User: A tyrosine on a loop stands out at this site on a metal-dependent transcriptional regulator from Eubacteriales. How does the starting minibinder meet it?

Target: MISKSQEEYLKTMYVLKIKNGEIRVTDIAESLNISKPSVTKAINNLKGLDLVNNKTYGKIELTDKGSDIAKKVLEAYDISYVFLKDVLGLDEEKARKEAEKLKLTMEDYTLNSLAKYVHKVLNLNELNCNYDIAQERCRTCKRRVND

Starting binder: SYAMRELRRRADRVAAAPTPANIDDLLDYVEEVLDDPVDAGSEAVLRLVDDVKVDVYFIALDAGDLALERRVERLLARTNVHEAEVRRRKAAQ

Here is the predicted structure of the unmutated complex.
Amino acid sequence: MISKSQEEYLKTMYVLKIKNGEIRVTDIAESLNISKPSVTKAINNLKGLDLVNNKTYGKIELTDKGSDIAKKVLEAYDISYVFLKDVLGLDEEKARKEAEKLKLTMEDYTLNSLAKYVHKVLNLNELNCNYDIAQERCRTCKRRVND
Amino acid sequence: SYAMRELRRRADRVAAAPTPANIDDLLDYVEEVLDDPVDAGSEAVLRLVDDVKVDVYFIALDAGDLALERRVERLLARTNVHEAEVRRRKAAQ
């Protein structure tokens, strides 16, 4: 079992790979607002767990295992955000902030149960929707379906 | 630039053969770059300097070489000073 901090590193790396096409230690340090030595030490621990590999010029590669964990963390964030924003009705800034706190507190069983509840509620809202609500739901569903 | 080509050449040599001589050659050159006001004022040069120092830091951690770890940490701290100055100049523009 890896720490919550290690899961956050993997998620950050995955996002940086999508956004920039590559993962650099310096970009991780900027994103997390921590020192380059601290990031490098954390990544070296992740290397020992076969979750990442370093490359030249400060670059990092996620292994298949590391990528799977990162995707799970990102999905936990997305489910938490949709719950807070679309089910509970929080404004966008508050939903994003609270989703960052919530995403790392749940075990797999709880996260899966929350995901099922969120999908159930959105489907029930869909059955009661007209055109405008359906467009909003379609945007959300399209983003989640491919994950 | 000349500094970026030399940094890359030495970093590539360390990657191919991480011997103490190759590492010292790279880090000694990093120190020369940080002592040169033109090179140390370049954002692109500073980013490459940080990237190649991170490469050496991984080598030091893998080897358990505390002296090398400390040397790289000191050089990263020196780069922070130059990065702050570059950031101040950009904000004033």

Reply: Binder helices 1 and 4 meet that tyrosine, target Y57, while helices 4 and 5 face the target's helical residues from K36 to K47. Every structure and binding outcome here is computed rather than measured.

User: What does D51F do in binder helix 4?

Reply: This mutant is predicted to bind far more weakly. D51 forms a salt bridge with target R24, lies against target Y57 and shares a backbone hydrogen bond with target G58. Phenylalanine yields no reliable complex, plausibly because it replaces a paired charge with bulk.

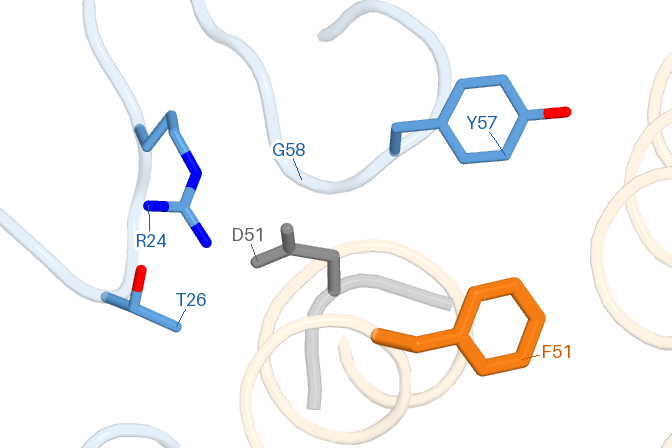
D51F is overlaid on the earlier pose, with the old side chain gray, the new one orange, and target R24, T26, Y57 and G58 blue. The close-ups each come from a single predicted structure, whose polar contacts are dashed; some don't hold up in repeat predictions, and the text doesn't count them.

User: And R47D, in the same helix?

Reply: Predicted binding is greatly reduced. R47 sits near the like charge of target R24, so an acid looks suitable, yet the mutant cannot be placed with confidence. The contacts don't explain this.

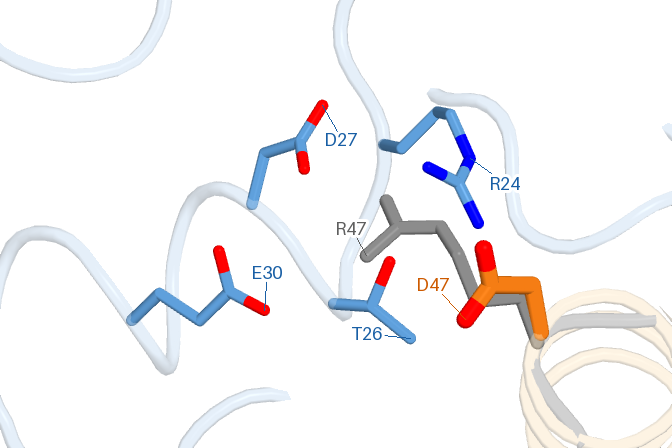
R47D is overlaid on the earlier pose near target R24, T26, D27 and E30.

User: What about the longer acid, R47E?

Reply: It too is predicted to bind much worse. No dependable pose emerges, so extra reach toward target R24 offers no rescue in this design.

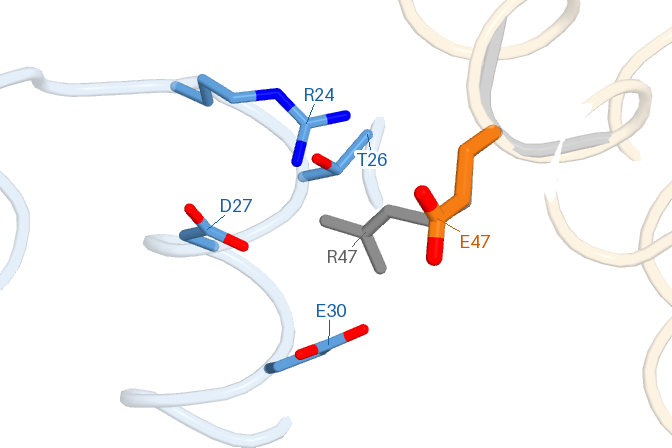
R47E is superimposed on the earlier pose beside target R24, T26, D27 and E30.

User: How does D55Q fare, further along helix 4?

Reply: It is predicted to impair binding severely. D55 rests against target T56 and Y57 and hydrogen-bonds to the backbone of target Y57 and G58. The mutant's placement is uncertain, suggesting that this loop prefers a short carboxylate.

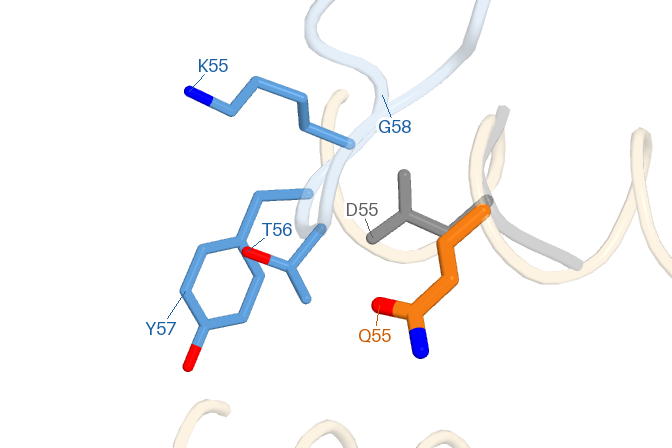
D55Q is shown with target K55, T56, Y57 and G58.

User: What happens with N80D in helix 5?

Reply: Predicted binding is greatly improved. N80 only grazes target K36, whereas the similarly sized aspartate forms a salt bridge with it, the likely source of the gain. Binder A11 also comes against target Y57, while binder F58 leaves target K47. This mutant becomes the working design.

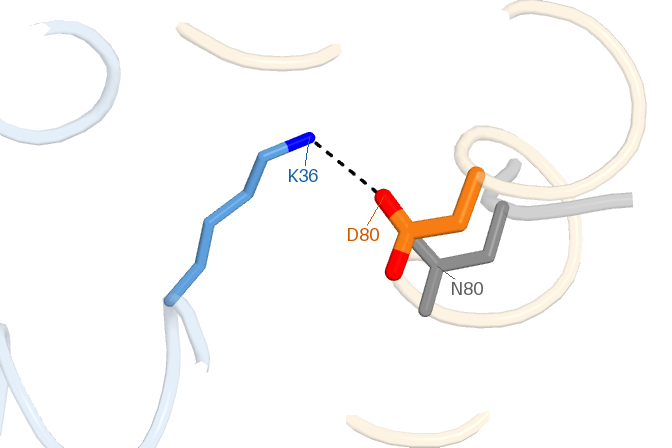
N80D appears beside target K36.

User: On that background, what does D55R do?

Reply: The mutant is predicted to bind far worse, and has no trustworthy pose. Arginine's long, positive side chain presumably cannot replace aspartate as an acceptor of hydrogen bonds from the target backbone.

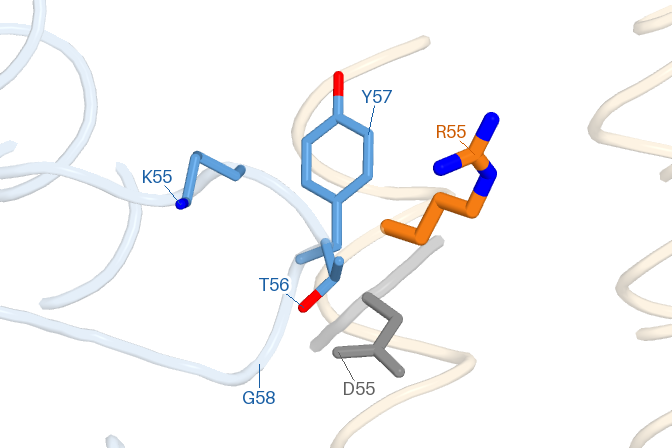
D55R is drawn with target K55, T56, Y57 and G58.

User: And Y57N, at the binder's own tyrosine in helix 4?

Reply: Predicted binding is sharply reduced. The ring lies against target P37 and T40; asparagine touches and hydrogen-bonds to T40 but gives up P37. Binder F58 also loses target N44, and binder E73 its salt bridge with target K41. The new bond apparently cannot compensate.

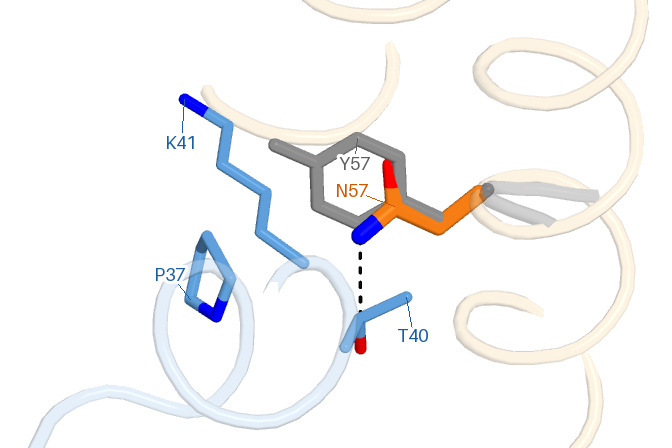
Binder Y57N is shown with target P37, T40 and K41.

User: What about D50E in helix 4?

Reply: It is predicted to bind more weakly. Glutamate keeps the salt bridge with target K36 but loses aspartate's packing against target T26 and K36. Binder A11 and E73 also part from target Y57 and P37, respectively. Length seems to matter alongside charge.

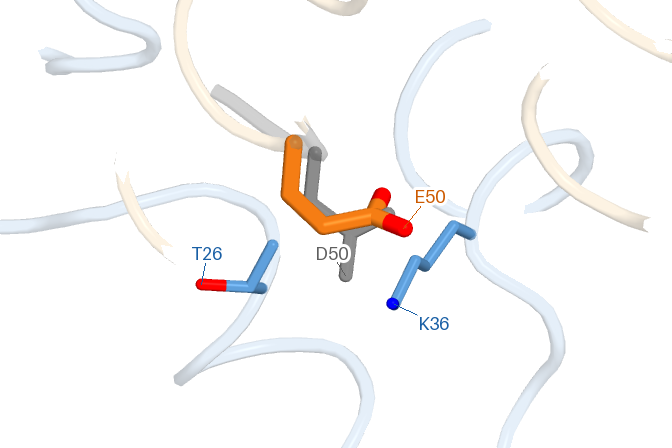
D50E appears with target T26 and K36.

User: How does V54W do, a turn further on?

Reply: It is predicted to impair binding greatly. Valine nestles against target V25 and G58; tryptophan keeps V25, leaves G58 and reaches target K36, P37 and T40. Binder D50 gains a hydrogen bond to target T26, but binder D50, F58 and E73 lose packing against target K36, N44 and P37, respectively. The large ring probably crowds its neighbours.

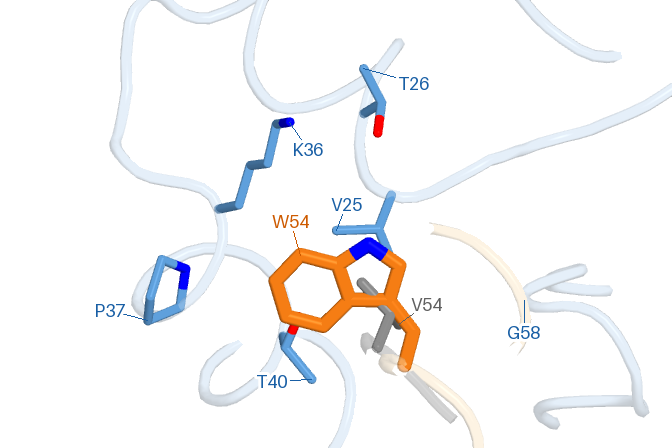
V54W is drawn among target V25, T26, K36, P37, T40 and G58.

User: And D12F in helix 1?

Reply: Predicted binding is much reduced. D12 hydrogen-bonds to target Y57, which a phenyl ring cannot do, and that may be why no convincing complex appears.

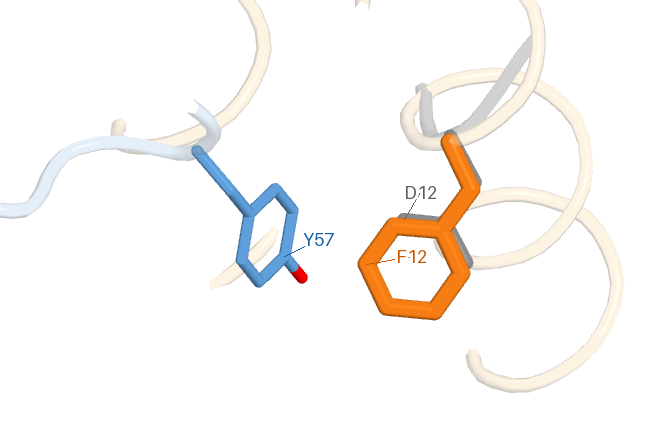
D12F is shown beside target Y57.

User: What does D62H do in helix 4?

Reply: This mutant is predicted to bind far more weakly. D62 forms a salt bridge with target K47. Histidine, being mostly neutral, likely forfeits that attraction, and the pose becomes uncertain.

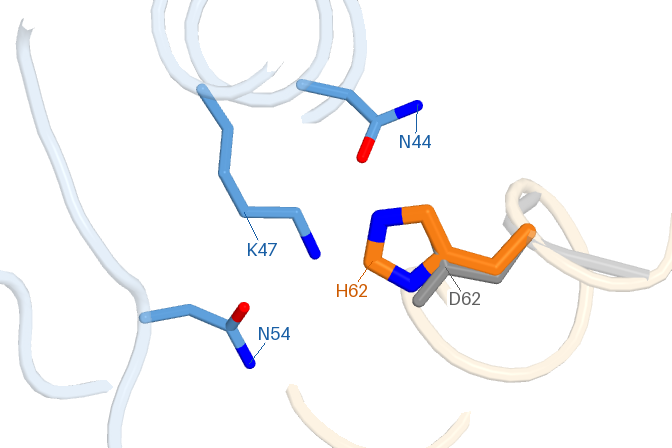
D62H is overlaid on the earlier pose near target N44, K47 and N54.

User: What about F58Y, a turn earlier?

Reply: It is predicted to bind much worse. F58 occupies a pocket lined by target V25, T40, I43, N44, N54 and I60. Tyrosine gives no reliable placement, perhaps because its hydroxyl finds neither room nor a partner there.

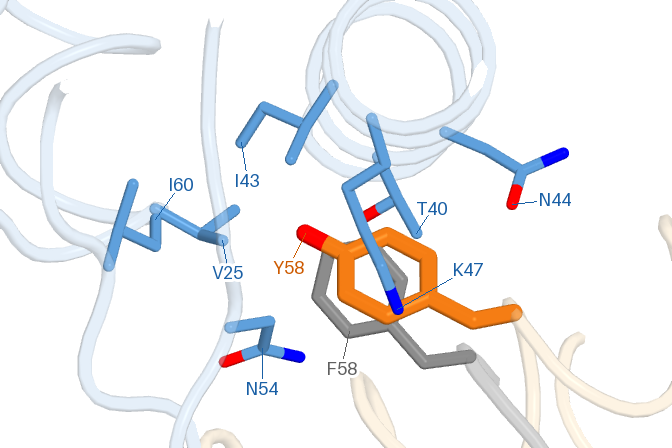
F58Y appears with target V25, T40, I43, N44, K47, N54 and I60.

User: And Y57W in the binder?

Reply: Predicted binding is greatly reduced. Tryptophan still touches target P37 and T40, but binder E73 loses target P37 and its salt bridge with target K41, and binder D50 no longer packs against target K36. The wider ring may displace these neighbours.

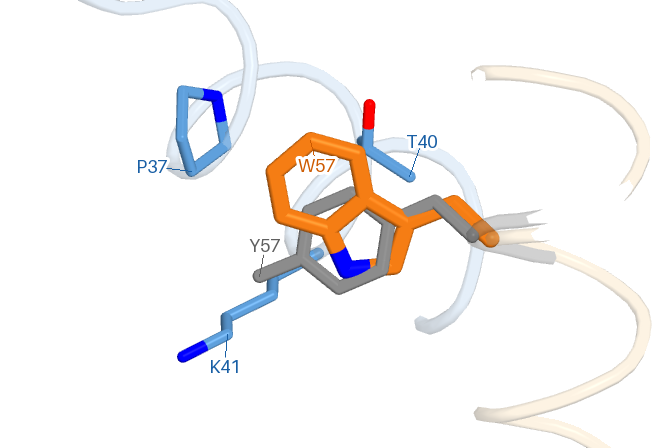
Binder Y57W is drawn with target P37, T40 and K41.

User: How does L76F fare in helix 5?

Reply: It is predicted to bind more tightly. Both side chains rest on target K36 and P37, so the contacts alone don't explain the gain, though a flat ring may cover the proline and the lysine's carbon chain better. The working design now carries N80D/L76F.

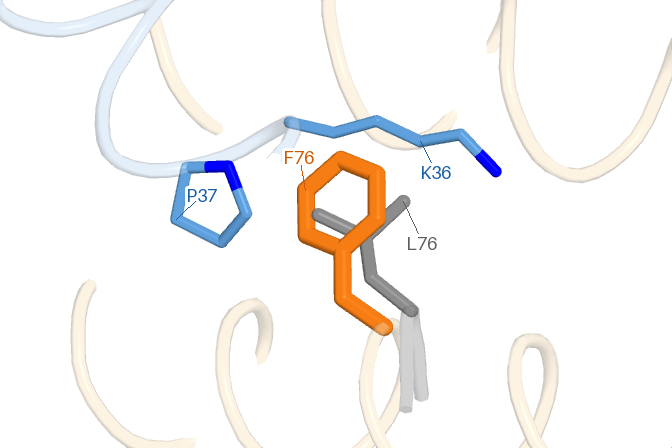
L76F is shown against target K36 and P37.

User: Back in helix 4, what does F58L do?

Reply: Predicted binding is about the same. Leucine keeps target T40, N44 and N54 but no longer reaches V25, I43 or I60, and binder D62 loses its salt bridge with target K47. The contacts don't explain why these losses cost so little, but the pocket seems to accept a smaller nonpolar group more readily than an added hydroxyl. The working design keeps F58.

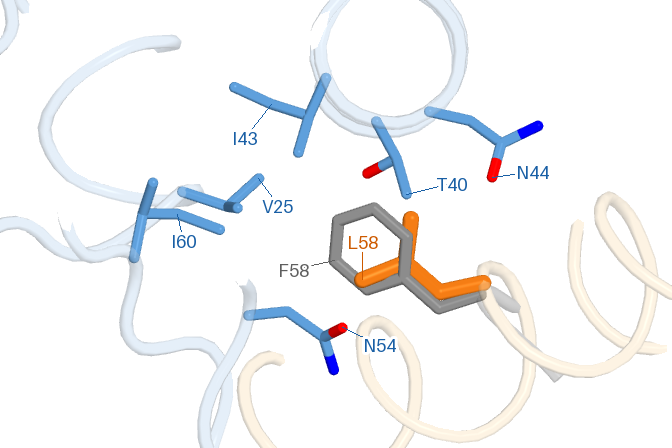
F58L is drawn among target V25, T40, I43, N44, N54 and I60.

User: What does R47E do on this background?

Reply: Predicted binding is essentially unchanged. Glutamate replaces the like-charge pairing with packing and a salt bridge to target R24, but binder D50 loses target T26 and binder D80 its bridge to target K36. These effects may cancel, and R47 stays. The same substitution is very costly in the starting design, so its effect depends on context.

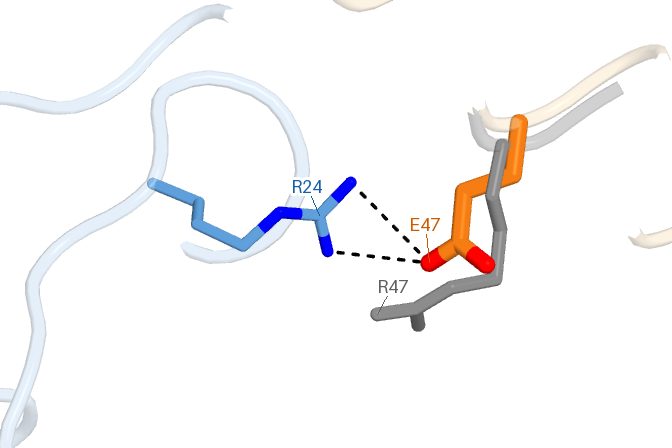
R47E appears beside target R24.

User: And L61Y in helix 4?

Reply: This substitution is predicted to impair binding. Leucine lies across target T40, K41 and N44, whereas tyrosine touches only N44. The longer, rigid ring probably fits this helical surface less well.

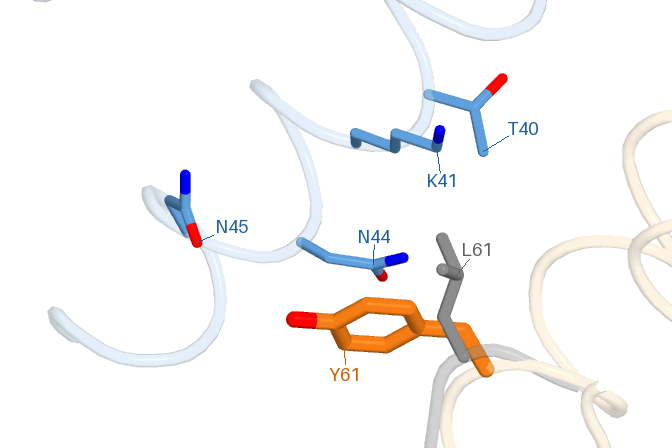
L61Y is shown with target T40, K41, N44 and N45.

User: What happens with D55F?

Reply: The mutant is predicted to bind far worse. Phenylalanine still meets target T56 and Y57 but loses the hydrogen bonds to the loop's backbone. Binder R8 also lets go of target Y57, and binder D50 of target T26. Binder R47 gains a backbone hydrogen bond with target R24, and binder D51 and F58 settle against target G58 and K47, respectively, but apparently none of this replaces the carboxylate.

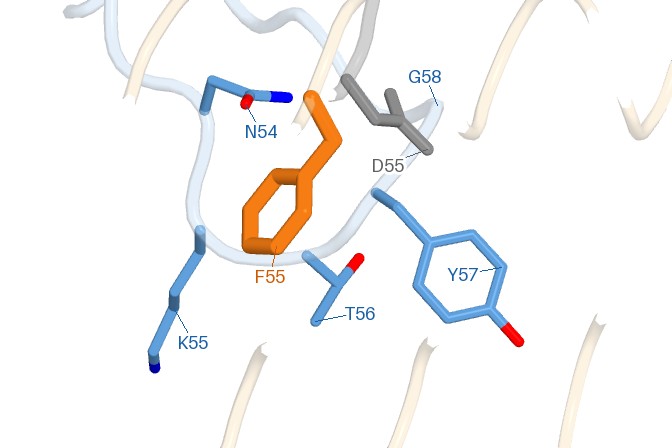
D55F is drawn with target N54, K55, T56, Y57 and G58.

User: How about Y57E in the binder?

Reply: Predicted binding is reduced. In the working design, tyrosine touches target P37, T40 and K41; glutamate keeps only P37 and T40. Binder E69 gains a salt bridge with target K41, while binder F58 loses target N44. The ring's coverage seems worth more than the added charge.

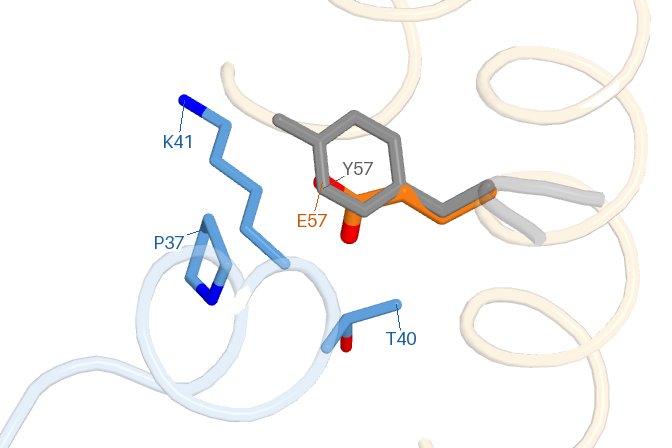
Binder Y57E appears with target P37, T40 and K41.

User: Which design comes out best overall?

Reply: The N80D/L76F mutant, which has a confidently modelled interface and is predicted to bind far more tightly than the starting binder.

Final binder: SYAMRELRRRADRVAAAPTPANIDDLLDYVEEVLDDPVDAGSEAVLRLVDDVKVDVYFIALDAGDLALERRVERLFARTDVHEAEVRRRKAAQ

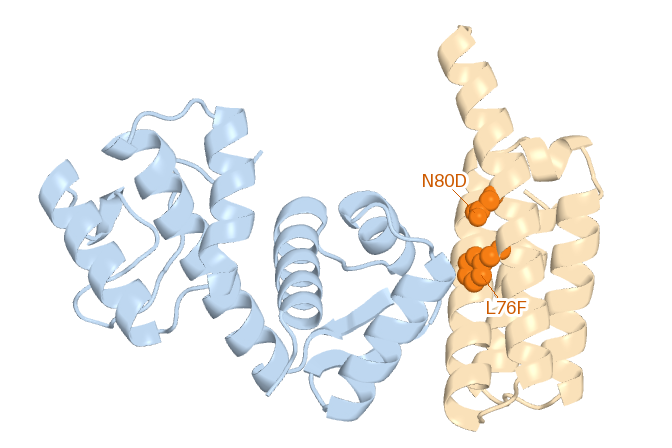
The whole final complex is shown with the target pale blue, the binder pale orange, and the N80D/L76F side chains as orange spheres.

User: What does this target want from a binder?

Reply: The predictions favor acids facing its positive charges: binder D50, D80 and E83 around target K36, D51 at target R24, E73 at target K41 and D62 at target K47. At the loop bearing target Y57, they favor the hydrogen bonds of binder D12 and D55.

They also favor closely sized packing groups: a small binder V54 against target V25 and G58, phenylalanine or leucine at binder position 58, binder Y57 and L61 around target T40, and binder F76 over target K36 and P37.

They argue against replacing the aspartates at binder positions 12, 51, 55 and 62, lengthening D50, enlarging V54 or L61, exchanging binder Y57, or adding a hydroxyl to F58. Reversing the charge of binder R47 brings no predicted gain, however suitable it looks.